# Side-chain replacements in a minibinder against a fungal carrier domain

A phenylalanine, with an arginine beside it, marks the binding site on the carrier domain of nonribosomal peptide synthetase 1 from *Ajellomyces capsulatus*. Here we compare variants of a 70-residue helical minibinder against this target. All structures and binding effects are computed, and confirming them would take experiments.

Target sequence: EPQSERERQLAHLWKCLFGAEAEIDVQSNFFDLGGDSLMAMKLVAAARAENLLTSVADIFRHPTLAELAITLKHSD

Starting binder: SSTRAMLERIVRQVRKHPEKARIFMDAVIDSLSPSEAADLFAMLEREAPAVAEELERVKAEYYPRLRAAQ

Predicted complex (target, then binder):
Amino acid sequence: EPQSERERQLAHLWKCLFGAEAEIDVQSNFFDLGGDSLMAMKLVAAARAENLLTSVADIFRHPTLAELAITLKHSD
Amino acid sequence: SSTRAMLERIVRQVRKHPEKARIFMDAVIDSLSPSEAADLFAMLEREAPAVAEELERVKAEYYPRLRAAQ
Repeated sequence: EPQSERERQLAHLWKCLFGAEAEIDVQSNFFDLGGDSLMAMKLVAAARAENLLTSVADIFRHPTLAELAITLKHSD
Repeated sequence: SSTRAMLERIVRQVRKHPEKARIFMDAVIDSLSPSEAADLFAMLEREAPAVAEELERVKAEYYPRLRAAQ
């Protein structure tokens, strides 16, 4: 279960990428769900559109939803 | 380590999609430390020969930028 605002925001973005019916929780691993380099680049763009900053490297460094959520920053 | 696991995942993606390697390397390299980037380059030289030309171009652009920022 996503437990913070950042985790909820990220889970929403992942559902957009992997499908609305994807079962995503805080332990979900981006690559175990079928994520790849192209999807990582799409995630960065989708996050930016919602004023959330991340990077492809951060996704590869922190592949679980909980870990990645900690790294997210809000843009103006 | 987590750095090693990250770099191994990057190398695997480059090998899986060599035709997108330049775009992908450009997307990741600015967020790596210099030591992480050097490790990545060494791993790619060893493990991803299909992208050797693109890798040399990336390195040729990267190291001058790194020196200029120091």

At the start, binder Met6, Arg9, Ile10 and Gln13 in helix 1, with Phe24 in helix 2, gather around target Phe60. Helix 2 also meets target Ser37, Met41, Val56 and Ala57, while helix 3 reaches target Arg61. Each step alters the best design so far and is judged against it.

## Step 1: Leu32→Asp

In silico, the Leu32→Asp variant's affinity declines sharply. Binder Leu32 sits in a loop and only grazes target Ala57 and Arg61. The aspartate variant cannot be placed reliably on the target, so its contacts are unknown.

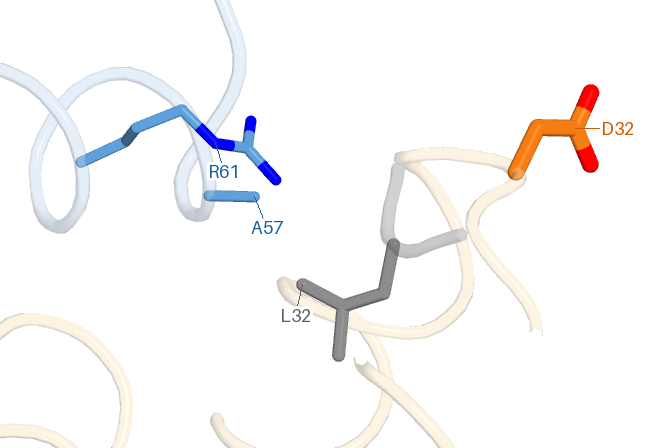
Leu32→Asp overlaid on the earlier pose, with the old side chain gray, the new one orange, and target Ala57 and Arg61 blue. Dashes in these pictures mark polar contacts in a single prediction; a bond that most other predictions lack is treated as absent in the text.

## Step 2: Arg9→Tyr

The Arg9→Tyr variant's affinity is estimated to be far lower. Binder Arg9 lies against target Phe31, Phe60 and Pro63 and hydrogen-bonds to the Phe60 backbone. Tyrosine yields no dependable complex, perhaps because a rigid ring cannot follow arginine's long, flexible path.

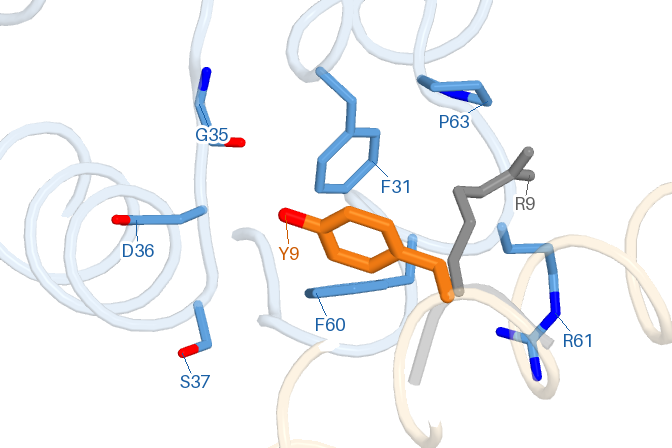
Arg9→Tyr overlaid on the earlier pose, near target Phe31, Phe60 and Pro63.

## Step 3: Gln13→Ser and Phe24→Ile

There is reason to expect that Gln13→Ser with Phe24→Ile makes binding weaker. Both original residues touch target Ser37 and Phe60, and the glutamine hydrogen-bonds to the Ser37 backbone. Smaller side chains may fall short, but the new arrangement is uncertain and neither replacement can be blamed alone.

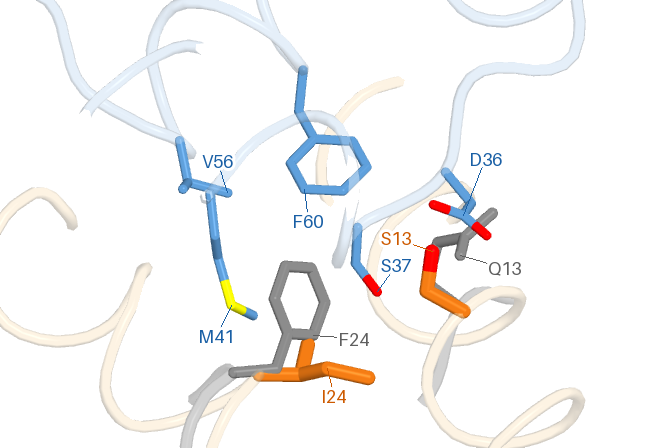
Gln13→Ser and Phe24→Ile with target Asp36, Ser37, Val56 and Phe60.

## Step 4: Leu32→Ala

When Leu32→Ala is introduced, predicted binding is greatly weakened. Leucine's light touch on target Ala57 and Arg61 hardly explains this, and the variant has no settled placement. Since alanine is neutral, the loss of leucine's bulk may matter more than charge.

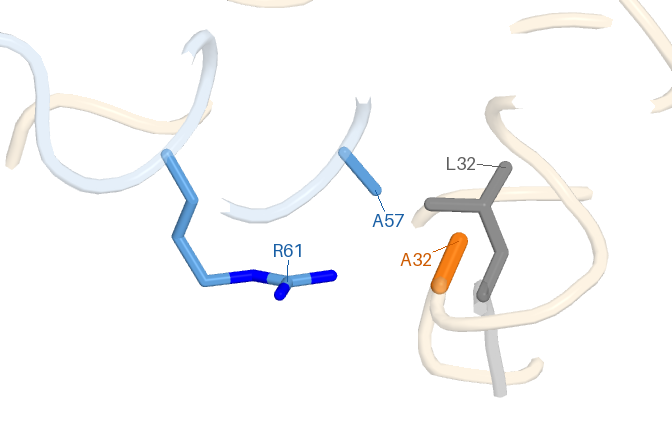
Leu32→Ala beside target Ala57 and Arg61.

## Step 5: Arg9→Trp

Per the model, Arg9→Trp probably impairs recognition of the target severely. No trustworthy bound structure emerges. Tryptophan offers a broad surface, but may be unable to lie along target Phe31 and Pro63 while bonding to the Phe60 backbone as arginine does.

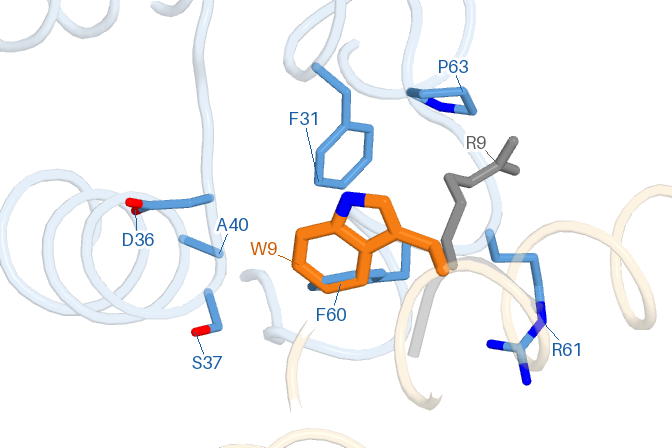
Arg9→Trp overlaid on the earlier pose, among target Phe31, Phe60 and Pro63.

## Step 6: Ser2→Asn and Phe24→Leu

In silico, affinity with Ser2→Asn and Phe24→Leu improves greatly over the starting design, and both are carried forward. Binder position 2, in helix 1, has no lasting target contact in either form. Leu24 keeps phenylalanine's contacts with target Ser37 and Phe60 but gives up Val56.

Elsewhere, binder Ser31 gains a backbone hydrogen bond to target Arg61, and binder Ala27 leaves target Met41. The smaller leucine may let helix 2 settle differently, though this step cannot separate the two replacements.

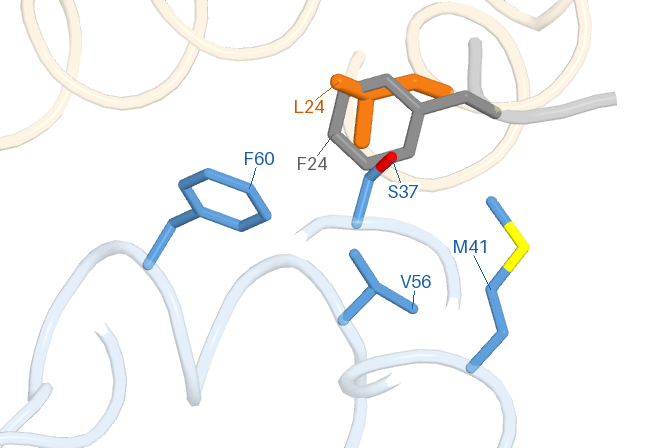
Phe24→Leu with target Ser37, Met41, Val56 and Phe60.

## Step 7: Ser31→Asp

The Ser31→Asp variant's affinity is estimated to be higher, making it the best design so far. This helix 2 position trades its backbone hydrogen bond to target Arg61 for contact with target Ala57. A negative charge may suit the arginine's neighbourhood, although the aspartate forms no salt bridge here.

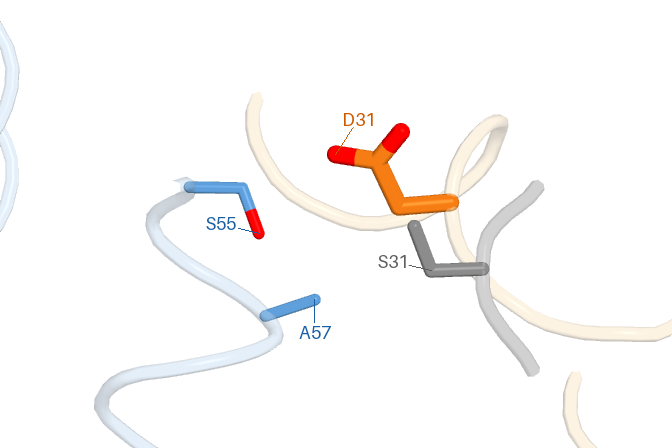
Ser31→Asp beside target Ser55 and Ala57.

## Step 8: His17→Tyr

His17→Tyr is expected to make binding neither stronger nor weaker, so histidine stays. From its loop, binder His17 just brushes target Asp36, whereas tyrosine rests against it. An aromatic ring may gain little from covering a charged side chain.

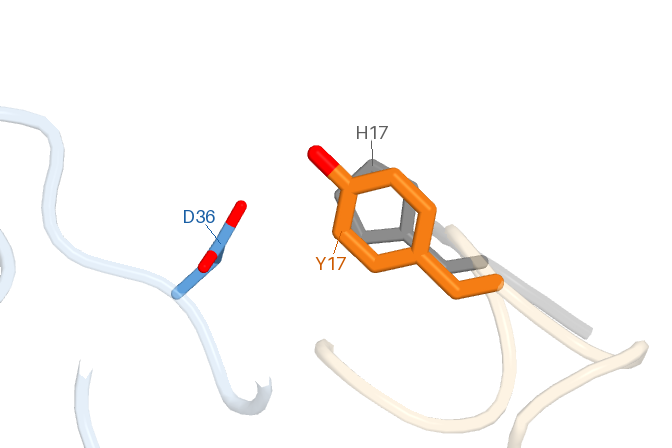
His17→Tyr next to target Asp36.

## Step 9: Leu32→His

When Leu32→His enters the best design so far, modelled binding is much weaker. Leucine now only skims target Arg61, and the histidine variant's position on the target is unresolved. Bulk alone seems insufficient, so a hydrophobic residue may be needed to support the binder's own shape.

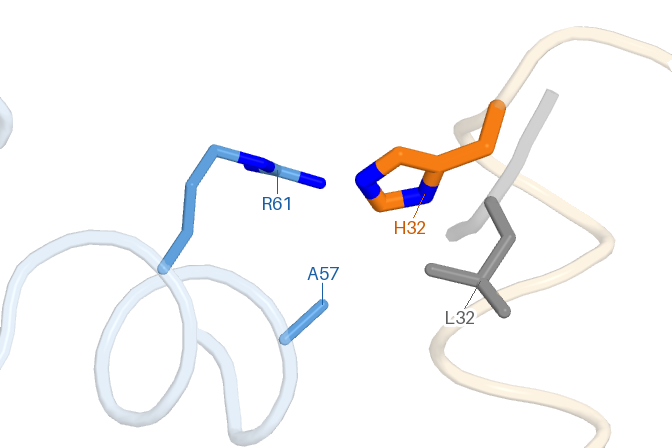
Leu32→His near target Ala57 and Arg61.

## Step 10: Glu36→Leu

Per the model, Glu36→Leu probably impairs recognition. Binder Glu36, in helix 3, forms a salt bridge with target Arg61, while leucine makes no persistent target contact. Losing that pairing of opposite charges is the likely cost.

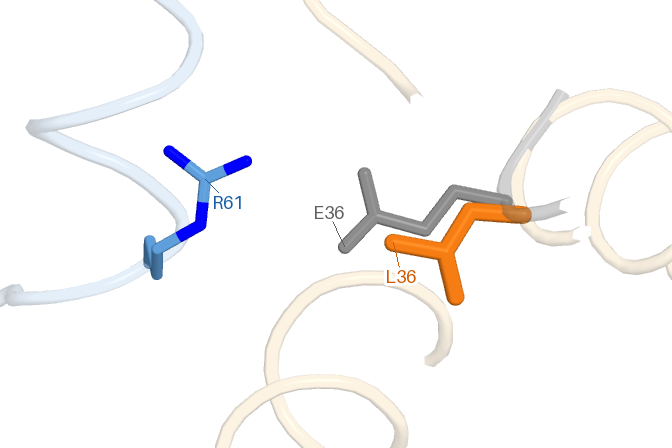
Glu36→Leu with target Arg61.

## Step 11: Asp31→Thr

In silico, the Asp31→Thr variant's affinity declines. Threonine keeps the contact with target Ala57 and restores the backbone hydrogen bond to target Arg61, so contacts alone do not explain the drop. Aspartate's advantage over both serine and threonine suggests that its charge helps.

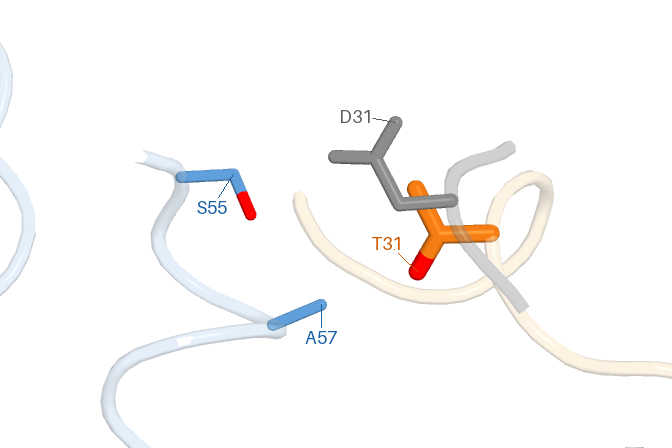
Asp31→Thr beside target Ser55 and Ala57.

## Step 12: Gln13→His

The Gln13→His variant's affinity is estimated to be far below that of the best design so far. Histidine retains contact with target Asp36 and Phe60 and adds Phe31, but loses the hydrogen bond to the Ser37 backbone. That bond appears to be worth more than the extra packing.

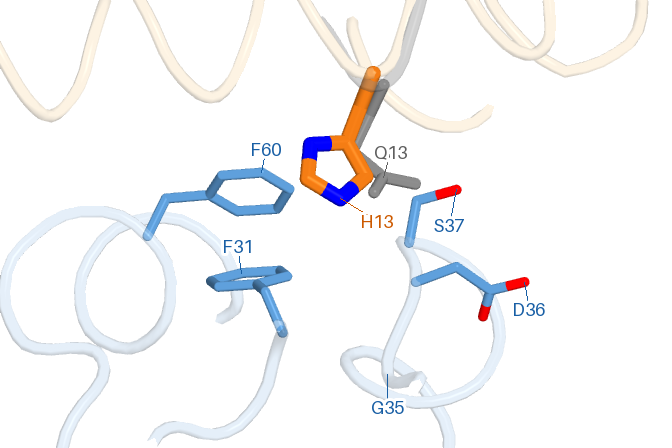
Gln13→His among target Phe31, Asp36, Ser37 and Phe60.

## Step 13: Leu24→Arg

There is reason to expect that Leu24→Arg makes binding much weaker. Leucine nestles against target Ser37 and Phe60, whereas the arginine variant finds no convincing fit. Burying a long, charged side chain here is probably costly.

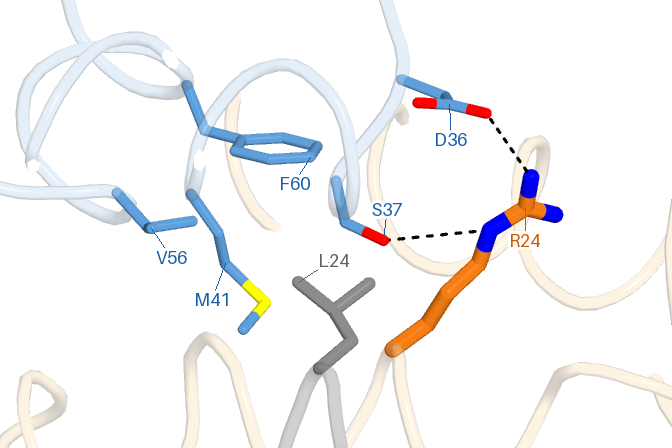
Leu24→Arg with target Ser37, Val56 and Phe60.

## Step 14: Leu24→Trp

When Leu24→Trp is introduced, predicted binding falls steeply. The bound geometry is uncertain, but tryptophan is uncharged and largely hydrophobic, so size is the natural suspect. Its double ring may crowd target Ser37 and Phe60, where leucine fits.

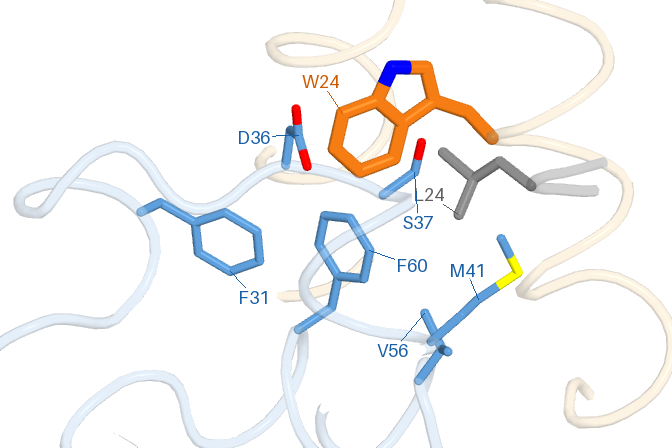
Leu24→Trp near target Ser37, Met41, Val56 and Phe60.

## Step 15: Arg9→Gly

Per the model, Arg9→Gly probably does great harm to recognition. Only a faint contact with target Phe60 survives, without the backbone hydrogen bond or the packing against target Phe31 and Pro63. Together with the aromatic variants, this suggests that arginine supplies both reach and a well-placed donor.

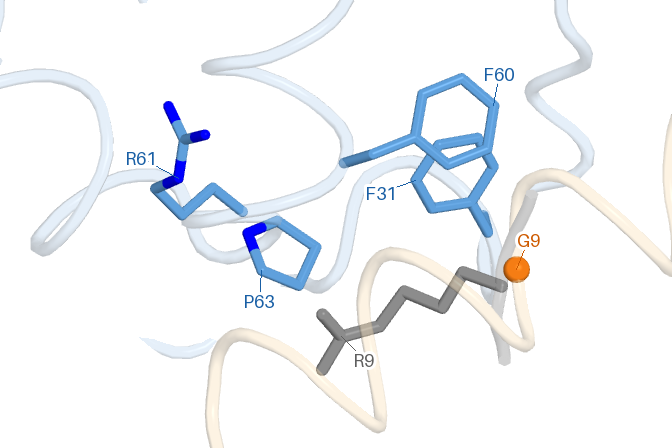
Arg9→Gly with target Phe31, Phe60, Arg61 and Pro63.

## Step 16: Met6→Arg

In silico, the Met6→Arg variant's affinity drops sharply. Like methionine, arginine touches target Phe60 and Arg61, but it brings a positive charge close to the latter. Repulsion plausibly disturbs the site: binder Glu36 loses its salt bridge to target Arg61, and binder Val28 leaves target Val56.

Binder Asp31 gains a salt bridge to target Arg61, and binder His17 a hydrogen bond to target Asp36, but these apparently do not compensate.

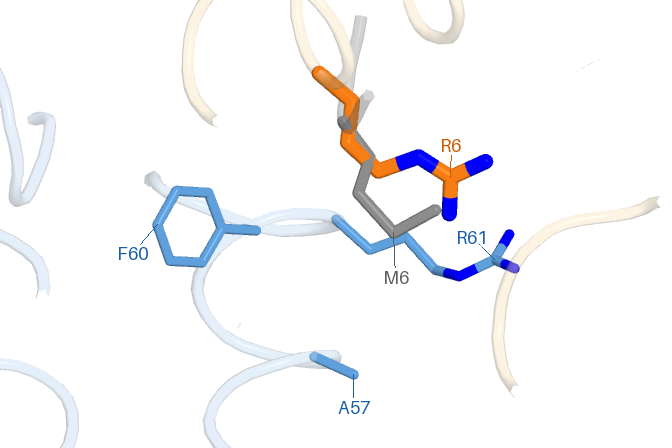
Met6→Arg beside target Ala57, Phe60 and Arg61.

## Step 17: Lys20→Trp

The Lys20→Trp variant's affinity is estimated to be higher, and the replacement is kept. In helix 2, lysine leans on target Leu38. Tryptophan holds that contact and extends to target Asp36, and its broad ring probably covers the hydrophobic leucine better.

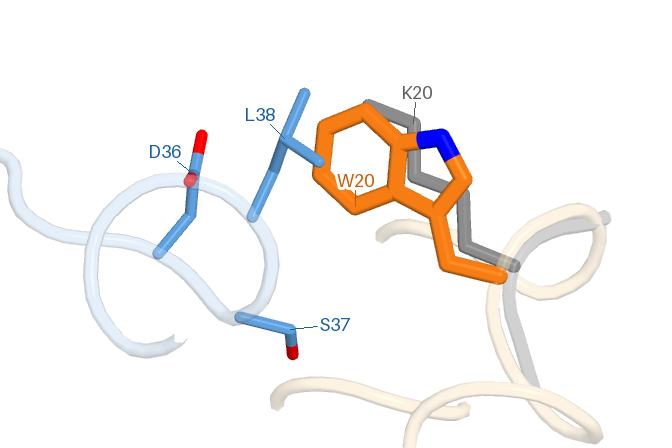
Lys20→Trp with target Asp36, Ser37 and Leu38.

## Step 18: Leu24→Phe

There is reason to expect that Leu24→Phe makes binding far weaker, so leucine stays. Phenylalanine keeps target Ser37 and Phe60 and regains Val56, while binder Ala27 shifts from target Val56 to Met41. Binder Trp20 leaves target Asp36 and hydrogen-bonds to target Ser37, which binder Gln13 now also presses against.

Despite the added contacts, the ring may seat helix 2 less well. This reversal isolates position 24 and suggests that leucine drives the gain in step 6.

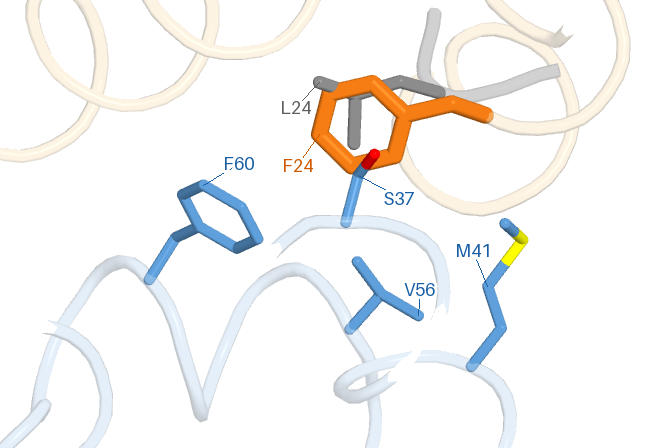
Leu24→Phe among target Ser37, Met41, Val56 and Phe60.

## The resulting design

The best design overall carries Ser2→Asn, Lys20→Trp, Phe24→Leu and Ser31→Asp. It is predicted to bind far better than the start, with a confidently modelled interface.

Final binder: SNTRAMLERIVRQVRKHPEWARILMDAVIDDLSPSEAADLFAMLEREAPAVAEELERVKAEYYPRLRAAQ

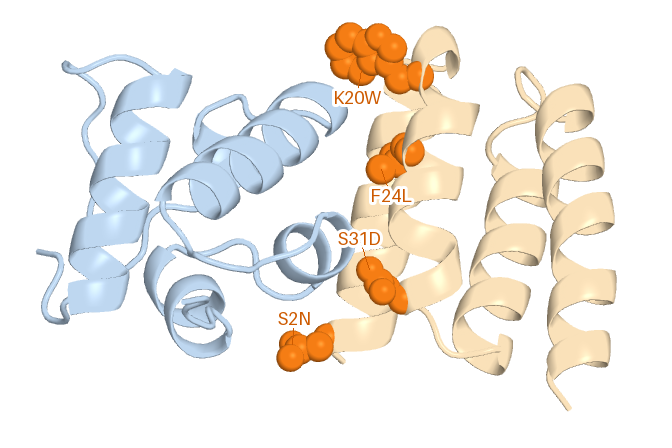
The whole final complex, with the target pale blue, the binder pale orange, and side chains that differ from the start as orange spheres.

## What this target wants from a binder

The predictions favor nonpolar side chains around target Phe60, supplied by binder Met6, Ile10 and Leu24. At position 24, leucine is preferred to aromatic rings or arginine. They also favor binder Arg9 and Gln13, long polar residues that hydrogen-bond to the target backbone at Phe60 and Ser37.

Along helix 2, tryptophan is preferred to lysine at position 20, over target Leu38. Binder Ile23, Ala27 and Val28 cover target Met41, Val56 and Ala57, though these three, like binder Ile10, are never varied. Near target Arg61, the predictions favor acidic residues at binder positions 31 and 36 and argue against a positive charge at position 6.

Finally, they favor keeping binder Leu32 despite its slight contact with the target, and they caution against choosing any replacement simply because it touches more.